The starting design is a 93-residue helical minibinder, modelled against a DUF924-domain-containing protein from Mortierellaceae.

Starting binder: MSKEEREKMLDDVLEEMKKEFKNFPKEFRSKLEKAMREFKETFKDLFENDTPEDIVIKLYMYFSMKGGLSREELEEVQKVVEKVLKKLEEKEQ

Target, possibly one domain of the full protein: MTVPVATAAAISTSKRLLDFWFKGHVPGQPFKRENFLFWYSSTPELDDRLRSEFKDSTERALVDKDFRDSLTSTGEGTVALTLLLDQIPRNIFRNSPRPFTEFDPLARQVVKEALAKKSCMAVHPFFRHFLYMPLMHSENVEDQAACVREFTKEFNNAEPDLKDMFKDYLAYAKSHEAVIQKFGRFPHRNSILGRTPTKAEKTHMETSSDRW

Modelled complex:
Amino acid sequence: MTVPVATAAAISTSKRLLDFWFKGHVPGQPFKRENFLFWYSSTPELDDRLRSEFKDSTERALVDKDFRDSLTSTGEGTVALTLLLDQIPRNIFRNSPRPFTEFDPLARQVVKEALAKKSCMAVHPFFRHFLYMPLMHSENVEDQAACVREFTKEFNNAEPDLKDMFKDYLAYAKSHEAVIQKFGRFPHRNSILGRTPTKAEKTHMETSSDRW
Amino acid sequence: MSKEEREKMLDDVLEEMKKEFKNFPKEFRSKLEKAMREFKETFKDLFENDTPEDIVIKLYMYFSMKGGLSREELEEVQKVVEKVLKKLEEKEQ
Repeated sequence: MTVPVATAAAISTSKRLLDFWFKGHVPGQPFKRENFLFWYSSTPELDDRLRSEFKDSTERALVDKDFRDSLTSTGEGTVALTLLLDQIPRNIFRNSPRPFTEFDPLARQVVKEALAKKSCMAVHPFFRHFLYMPLMHSENVEDQAACVREFTKEFNNAEPDLKDMFKDYLAYAKSHEAVIQKFGRFPHRNSILGRTPTKAEKTHMETSSDRW
Repeated sequence: MSKEEREKMLDDVLEEMKKEFKNFPKEFRSKLEKAMREFKETFKDLFENDTPEDIVIKLYMYFSMKGGLSREELEEVQKVVEKVLKKLEEKEQ
């Protein structure tokens, strides 16, 4: 009698999502500009593709603990689950509070448990850098500090081909941390979350004249 | 490349981006210009080997990650990014 460590559904989802998200990138190959443009694309075509391929998996990841536990049994599955809870909802539920109110809290829990178990360390750093994004998206100051610490470790330990990537992500992490240190939340979310802006937040979001 | 040369390269890329944004609505332009000032401070110590194209890509990532831009606004920025990248590649050839 054999019981698989992870279900067939979890293995299939992990392989499909990682291949799609990383476009079949093999660690050690030069990092390509089209990966960045892809990851940060806001086109309806990408959103439609992600919705058709992964919406059911993202909804399942929200409510099905056994599915989540199957995914987190491997490093790759943990990255896939993190993408399903942190990245995919931002694409497929645009202009909805759902990414912030429903998915982000669970994504943070997944990441914190993965860091405590060190299960993410079995994954190549190229894939692993998305594992820290739920911390960067957190409105909790301690989560922000943890994000900066993890990207600092990654930058310090990075092989030459990833050093620039991690330096950039560390800079982004510090920029997010500064906003949370100043306001305790991300002011750009206030409208979608029905939160009244403070005077300081309004000033922060306002721009000066076109002069520099 | 010297520190001064890298700083000039950063300023030149940011000016090119501003030129491309000039016809955007005023509120949208103002958000982008504020973000570009913050970007310059965040990335003032560029890598020695960064190219103008690398700066454009880093700037786009910054706009994406910062928040505060709608999907439609990010689409318009992406069109500008692709246009500027194409111009930079043509100048190299």

The binder's third helix lies across an aromatic patch formed by target Phe36, Tyr40 and Tyr172, with its second and fourth helices touching the surrounding surface. All structures and binding changes here come from computation, not from laboratory measurement.

Binder Arg71, in the fourth helix, rests against target Ser42 and the similarly charged Arg94. Is this binder improved by R71Y? It appears not; predicted binding worsens, and arginine stays. The mutant cannot be placed reliably on the target, so its contacts offer no explanation.

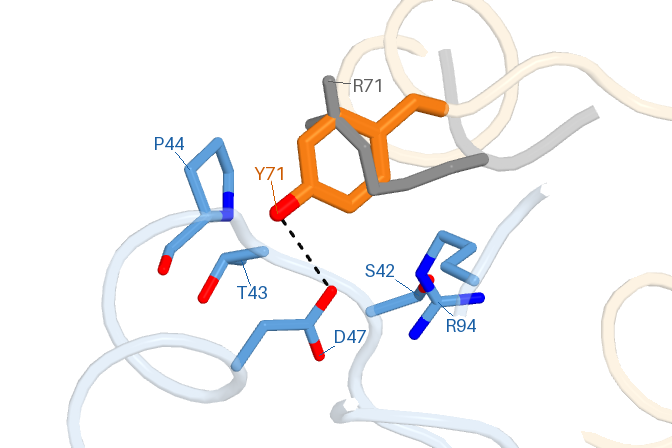
R71Y near target Ser42, Asp47 and Arg94, with the old side chain gray, the new one orange and target residues blue. Only one of the repeated predictions is pictured each time, with dashes for its possible hydrogen bonds; only those that persist from model to model count as bonds in the text.

Binder Met61, in the third helix, touches target Phe36, Tyr40, Tyr169 and Tyr172. Should you expect M61I to boost binding? Yes, a boost is predicted, and this mutant becomes the parent sequence, on which further substitutions are made. Ile61 keeps all those partners except Tyr169, while binder Met65 loses target Met136. A compact, less flexible hydrophobic side chain may suit the aromatic patch better.

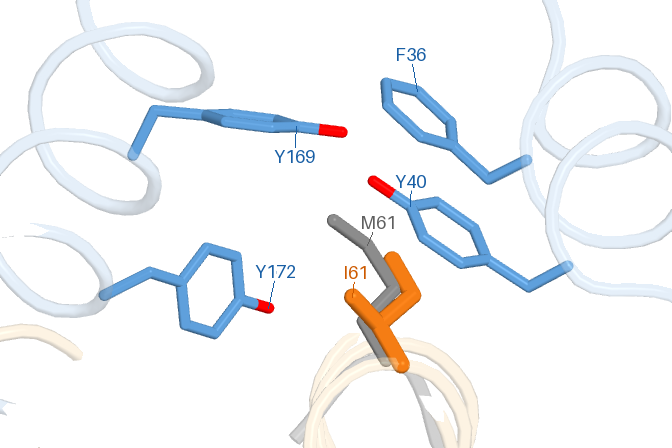
M61I among target Phe36, Tyr40, Tyr169 and Tyr172.

One turn along, binder Ser64 leans on target Tyr40 and hydrogen-bonds to its backbone. Is binding preserved, improved or reduced following S64V? Improved, in the model, so valine is kept. It still meets Tyr40, though without the hydrogen bond. Binder Met65 gains a backbone hydrogen bond to target His176, and binder Leu74 leaves target Ser42. Nonpolar contact with the tyrosine probably outweighs the lost bond.

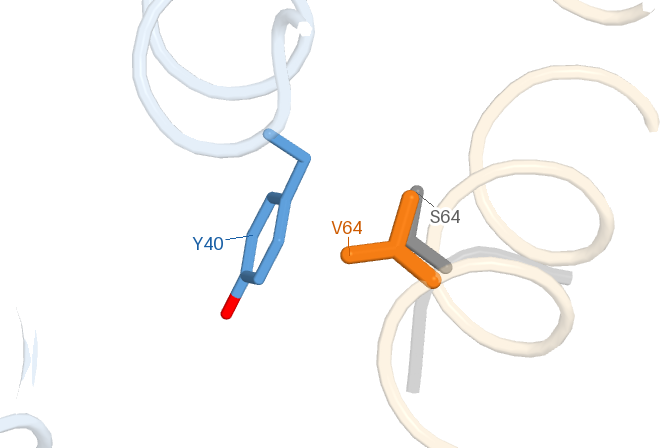
S64V beside target Tyr40.

In the second helix, binder Thr42 sits against target Ala171. If you try T42V, what outcome would you anticipate? The prediction is an improvement, and the substitution joins the parent sequence. Val42 touches the same alanine. Its shape resembles threonine's, so the gain plausibly comes from offering a nonpolar neighbor a methyl group instead of a hydroxyl.

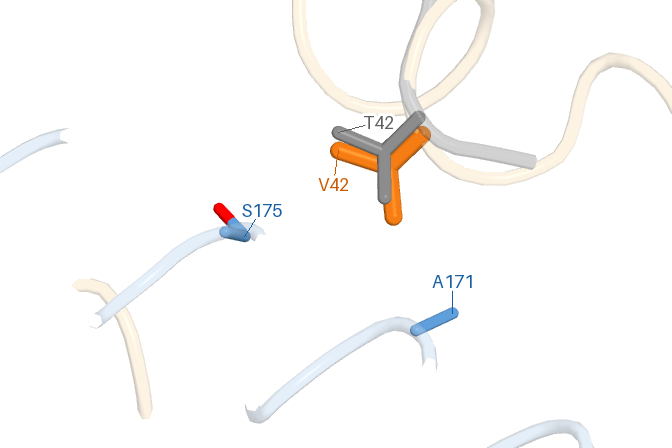
T42V near target Ala171 and Ser175.

Binder Lys58, in the third helix, forms a salt bridge with target Asp168 and a backbone hydrogen bond to target Tyr172. After K58N, does binding go down? Yes, predicted binding drops sharply, and lysine stays. Asn58 hydrogen-bonds to both partners but cannot pair charges, and binder Val42, Thr51 and Tyr62 lose contacts too. The lysine's charge and reach seem to steady the wider interface.

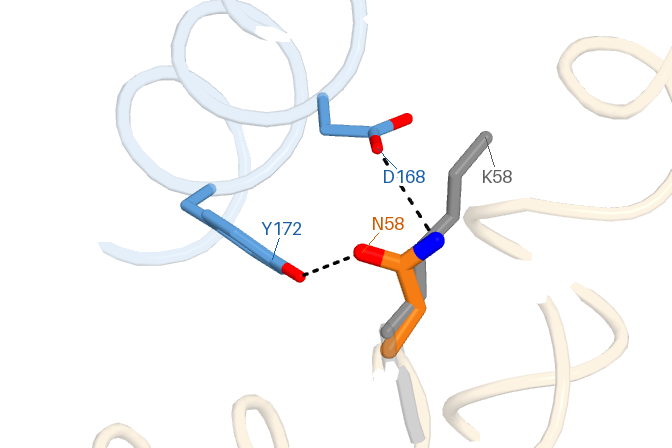
K58N with target Asp168 and Tyr172.

Binder Phe47, in the loop before the third helix, now only grazes target Lys167. Is the binder improved by F47D? It appears not; predicted binding hardly changes, and the parent sequence stands. Asp47 lies against the like-charged target Asp164, which also gains a salt bridge from binder Lys58. The two effects may cancel.

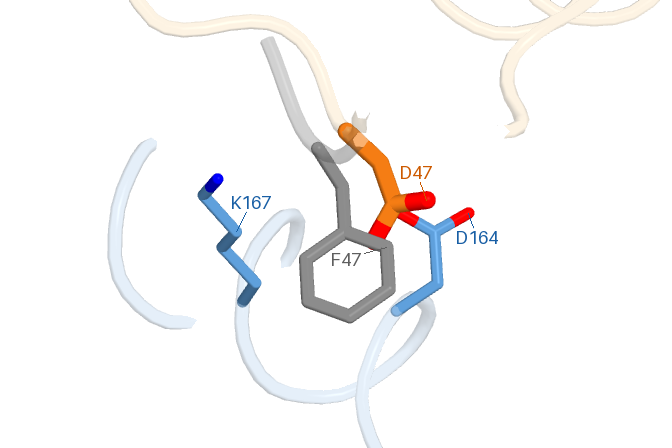
F47D near target Asp164 and Lys167.

Back in the second helix, binder Val42 contacts target Ala171. Should you expect V42Q to strengthen binding? No, expect a steep decline, so valine remains. Gln42 merely brushes target Ala171 and Ser175. With valine ahead of threonine and well ahead of glutamine, this spot appears to prefer something small and nonpolar.

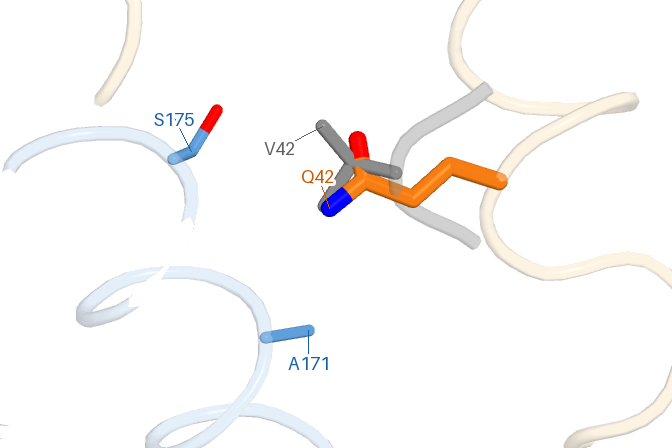
V42Q beside target Ala171 and Ser175.

Binder Ile61 nestles among target Phe36, Tyr40 and Tyr172. Does I61W preserve, improve or reduce binding? It greatly reduces computed binding and is discarded. No dependable arrangement of the complex emerges. Tryptophan is probably too bulky for a site that accepts methionine and prefers isoleucine.

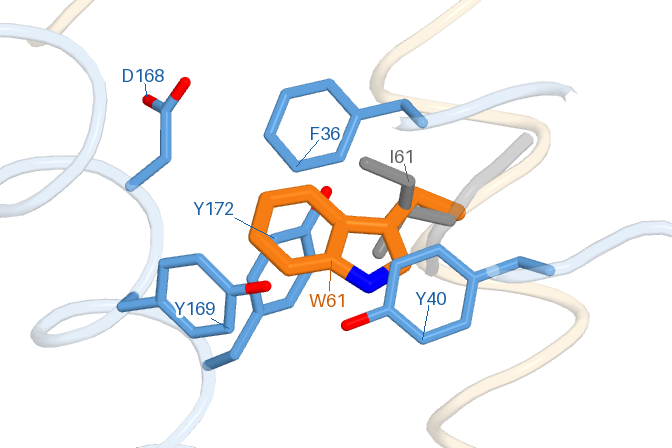
I61W among target Phe36, Tyr40, Tyr169 and Tyr172.

Binder Lys66, in the third helix, hydrogen-bonds through its backbone to target His188, while binder Glu75, in the fourth, touches target Thr43 and Pro44. What would you anticipate from K66F and E75Q together? An improvement is predicted, and both are carried forward. Phe66 lies on target Ser175 and His176, and Gln75 meets target Pro44 and hydrogen-bonds to the backbone of Ser42. Binder Tyr60 gains target Leu37, although binder Val42 and Met65 shed some contacts. Either the added packing or the new hydrogen bond could help; this mutant cannot separate them.

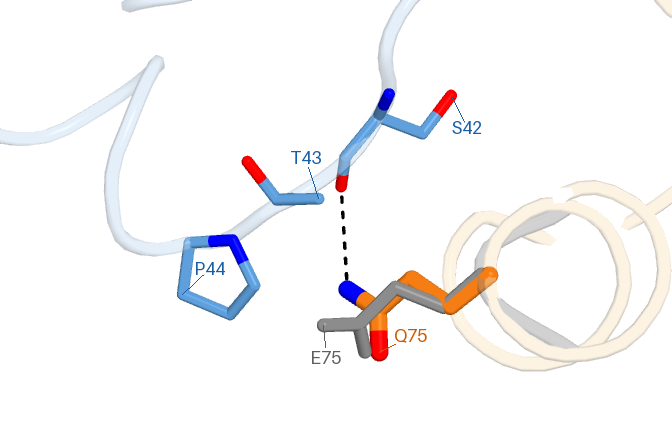
E75Q near target Ser42, Thr43 and Pro44.

Binder Met65, in the third helix, fits against target Tyr40, Tyr172 and His176. Does binding fall after M65E? Yes, it falls a long way in the model, and methionine is retained. Glu65 still touches Tyr40 and hydrogen-bonds to His176, but loses Tyr172. That bond probably cannot repay the cost of burying a charge among aromatic rings.

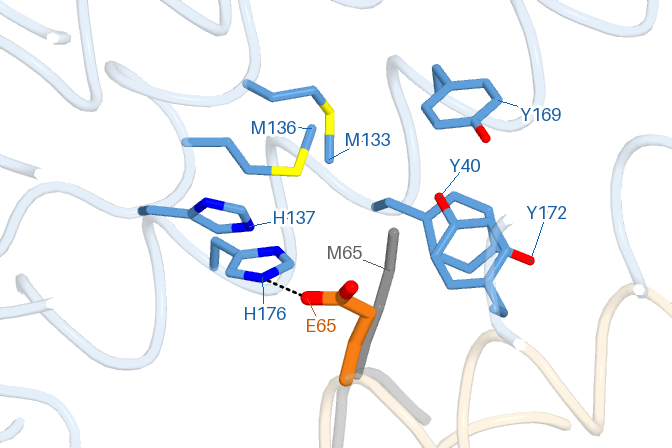
M65E with target Tyr40, Tyr172 and His176.

Binder Phe66 rests on target Ser175 and His176. Does F66T make a better binder? It appears not; modelled binding weakens, so phenylalanine stays. Thr66 gives up both contacts and only skims target His188, although binder Met65 gains some interactions. This suggests that a larger hydrophobic side chain at position 66 contributes in its own right.

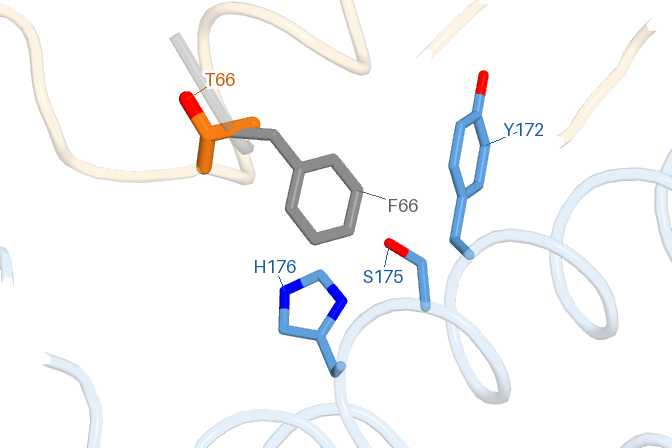
F66T near target Tyr172, Ser175 and His176.

In the binder's second helix, Ser30 touches target Thr207 and Lys34 hydrogen-bonds to the backbone of target His204; in its third, Val64 meets target Tyr40. Should you expect a boost from S30Q, K34Q and V64W combined? No, expect a large decline, and none is kept. Gln30 finds no lasting partner, Gln34 touches target Ser208, and Trp64 contacts Tyr40 and bonds to its backbone. Binder Tyr62, Gln75 and Gln78 all lose contacts. The tryptophan may wedge the surfaces apart, but the blame cannot be assigned to one substitution.

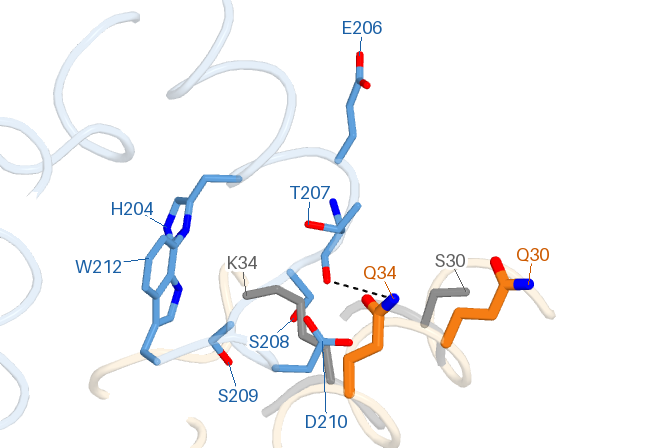
S30Q and K34Q near target His204, Thr207 and Ser208.

Binder Ser30 still touches target Thr207, while binder Glu53 and Tyr62, in the third helix, meet target Arg33 and Tyr172 respectively. Is binding preserved, improved or reduced following S30K, E53A and Y62W? Improved, by prediction, and all three enter the parent sequence. Lys30 makes no stable contact, Ala53 stays against Arg33, and Trp62 spans target Tyr172 and Ser175. Binder Glu92 gains a salt bridge to Arg33, while binder Lys58 loses its backbone bond to Tyr172. The broader ring or the new charge pair may be responsible, though no substitution is tested alone.

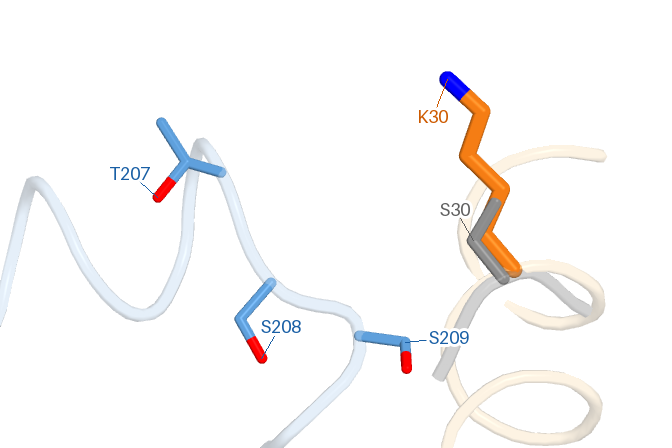
S30K near target Thr207, Ser208 and Ser209.

In the loop, the backbone of binder Leu46 hydrogen-bonds to target Lys167. If you try L46N, what would you anticipate? Essentially no change is predicted, and leucine stays. Asn46 hydrogen-bonds to target Asp168 and the backbone of Lys167, and binder Asp45 and Asn49 add bonds of their own. Such bonds may simply replace ones made with water.

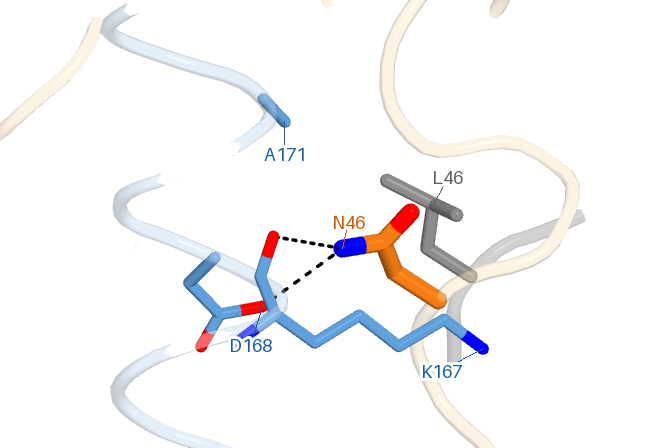
L46N near target Lys167, Asp168 and Ala171.

Consider binder Phe66 again, against target Ser175 and His176. Does binding go down after F66L? No, it stays about level in the model, and the parent sequence is unchanged. Leu66 retains His176, with small contact shifts elsewhere. Since leucine serves where threonine falls short, hydrophobic bulk seems to matter more than an aromatic ring.

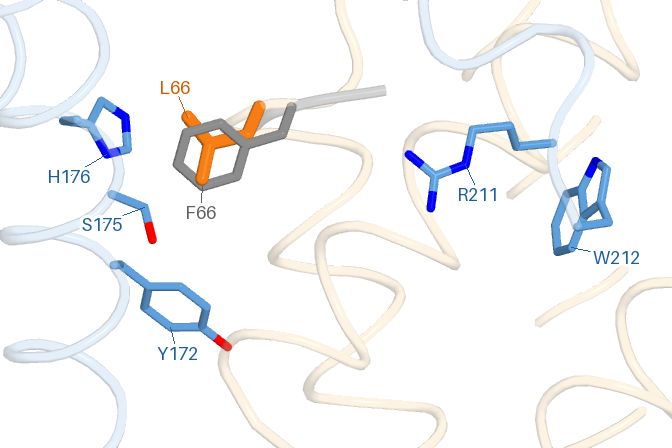
F66L near target Tyr172, Ser175 and His176.

Binder Met65 remains against target Tyr40, Tyr172 and His176. Is the binder improved by M65Y? It appears not; computed binding is much the same, so methionine is kept. Tyr65 holds those contacts, reaches target Met136 and hydrogen-bonds to Tyr40. The site apparently accepts different large, uncharged side chains, in contrast to glutamate.

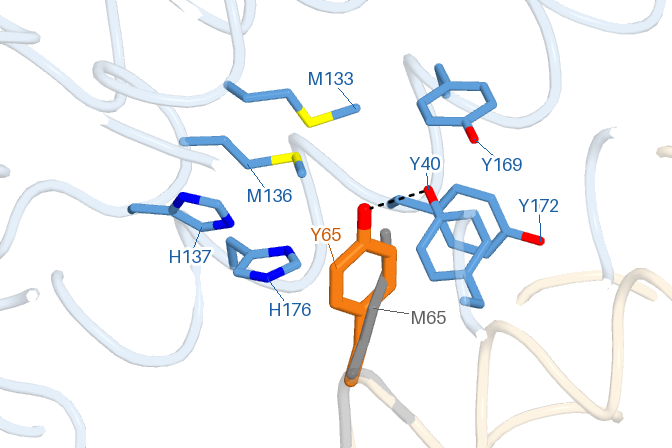
M65Y among target Tyr40, Met136, Tyr172 and His176.

The best design overall carries S30K, T42V, E53A, M61I, Y62W, S64V, K66F and E75Q. It is predicted to bind far better than the starting design, and its interface is modelled with confidence.

Final binder: MSKEEREKMLDDVLEEMKKEFKNFPKEFRKKLEKAMREFKEVFKDLFENDTPADIVIKLYIWFVMFGGLSREELQEVQKVVEKVLKKLEEKEQ

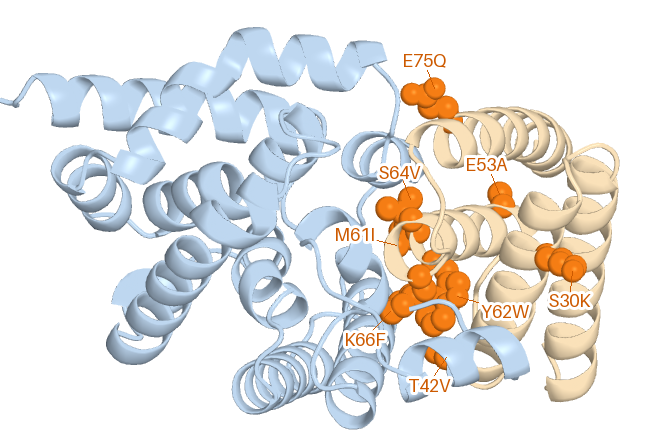
The final complex, with the target pale blue, the binder pale orange and side chains that differ from the start as orange spheres.

The predictions favor a hydrophobic third helix covering target Phe36, Tyr40, Tyr172 and His176. On the binder, that means compact branched residues at 61 and 64, methionine or tyrosine at 65, and phenylalanine or leucine at 66, supported by valine at 42 and by Lys58 paired with target Asp168. Binder Trp62 and Gln75, and acidic partners for target Arg33, feature in the best model, though their separate worth is untested. Extra polar contacts from the binder's loop bring no clear predicted gain. The changes to avoid are tryptophan at 61, a negative charge at 65, a long polar residue at 42, a small polar one at 66, and trading the positive charge of Lys58 for asparagine or of Arg71 for tyrosine.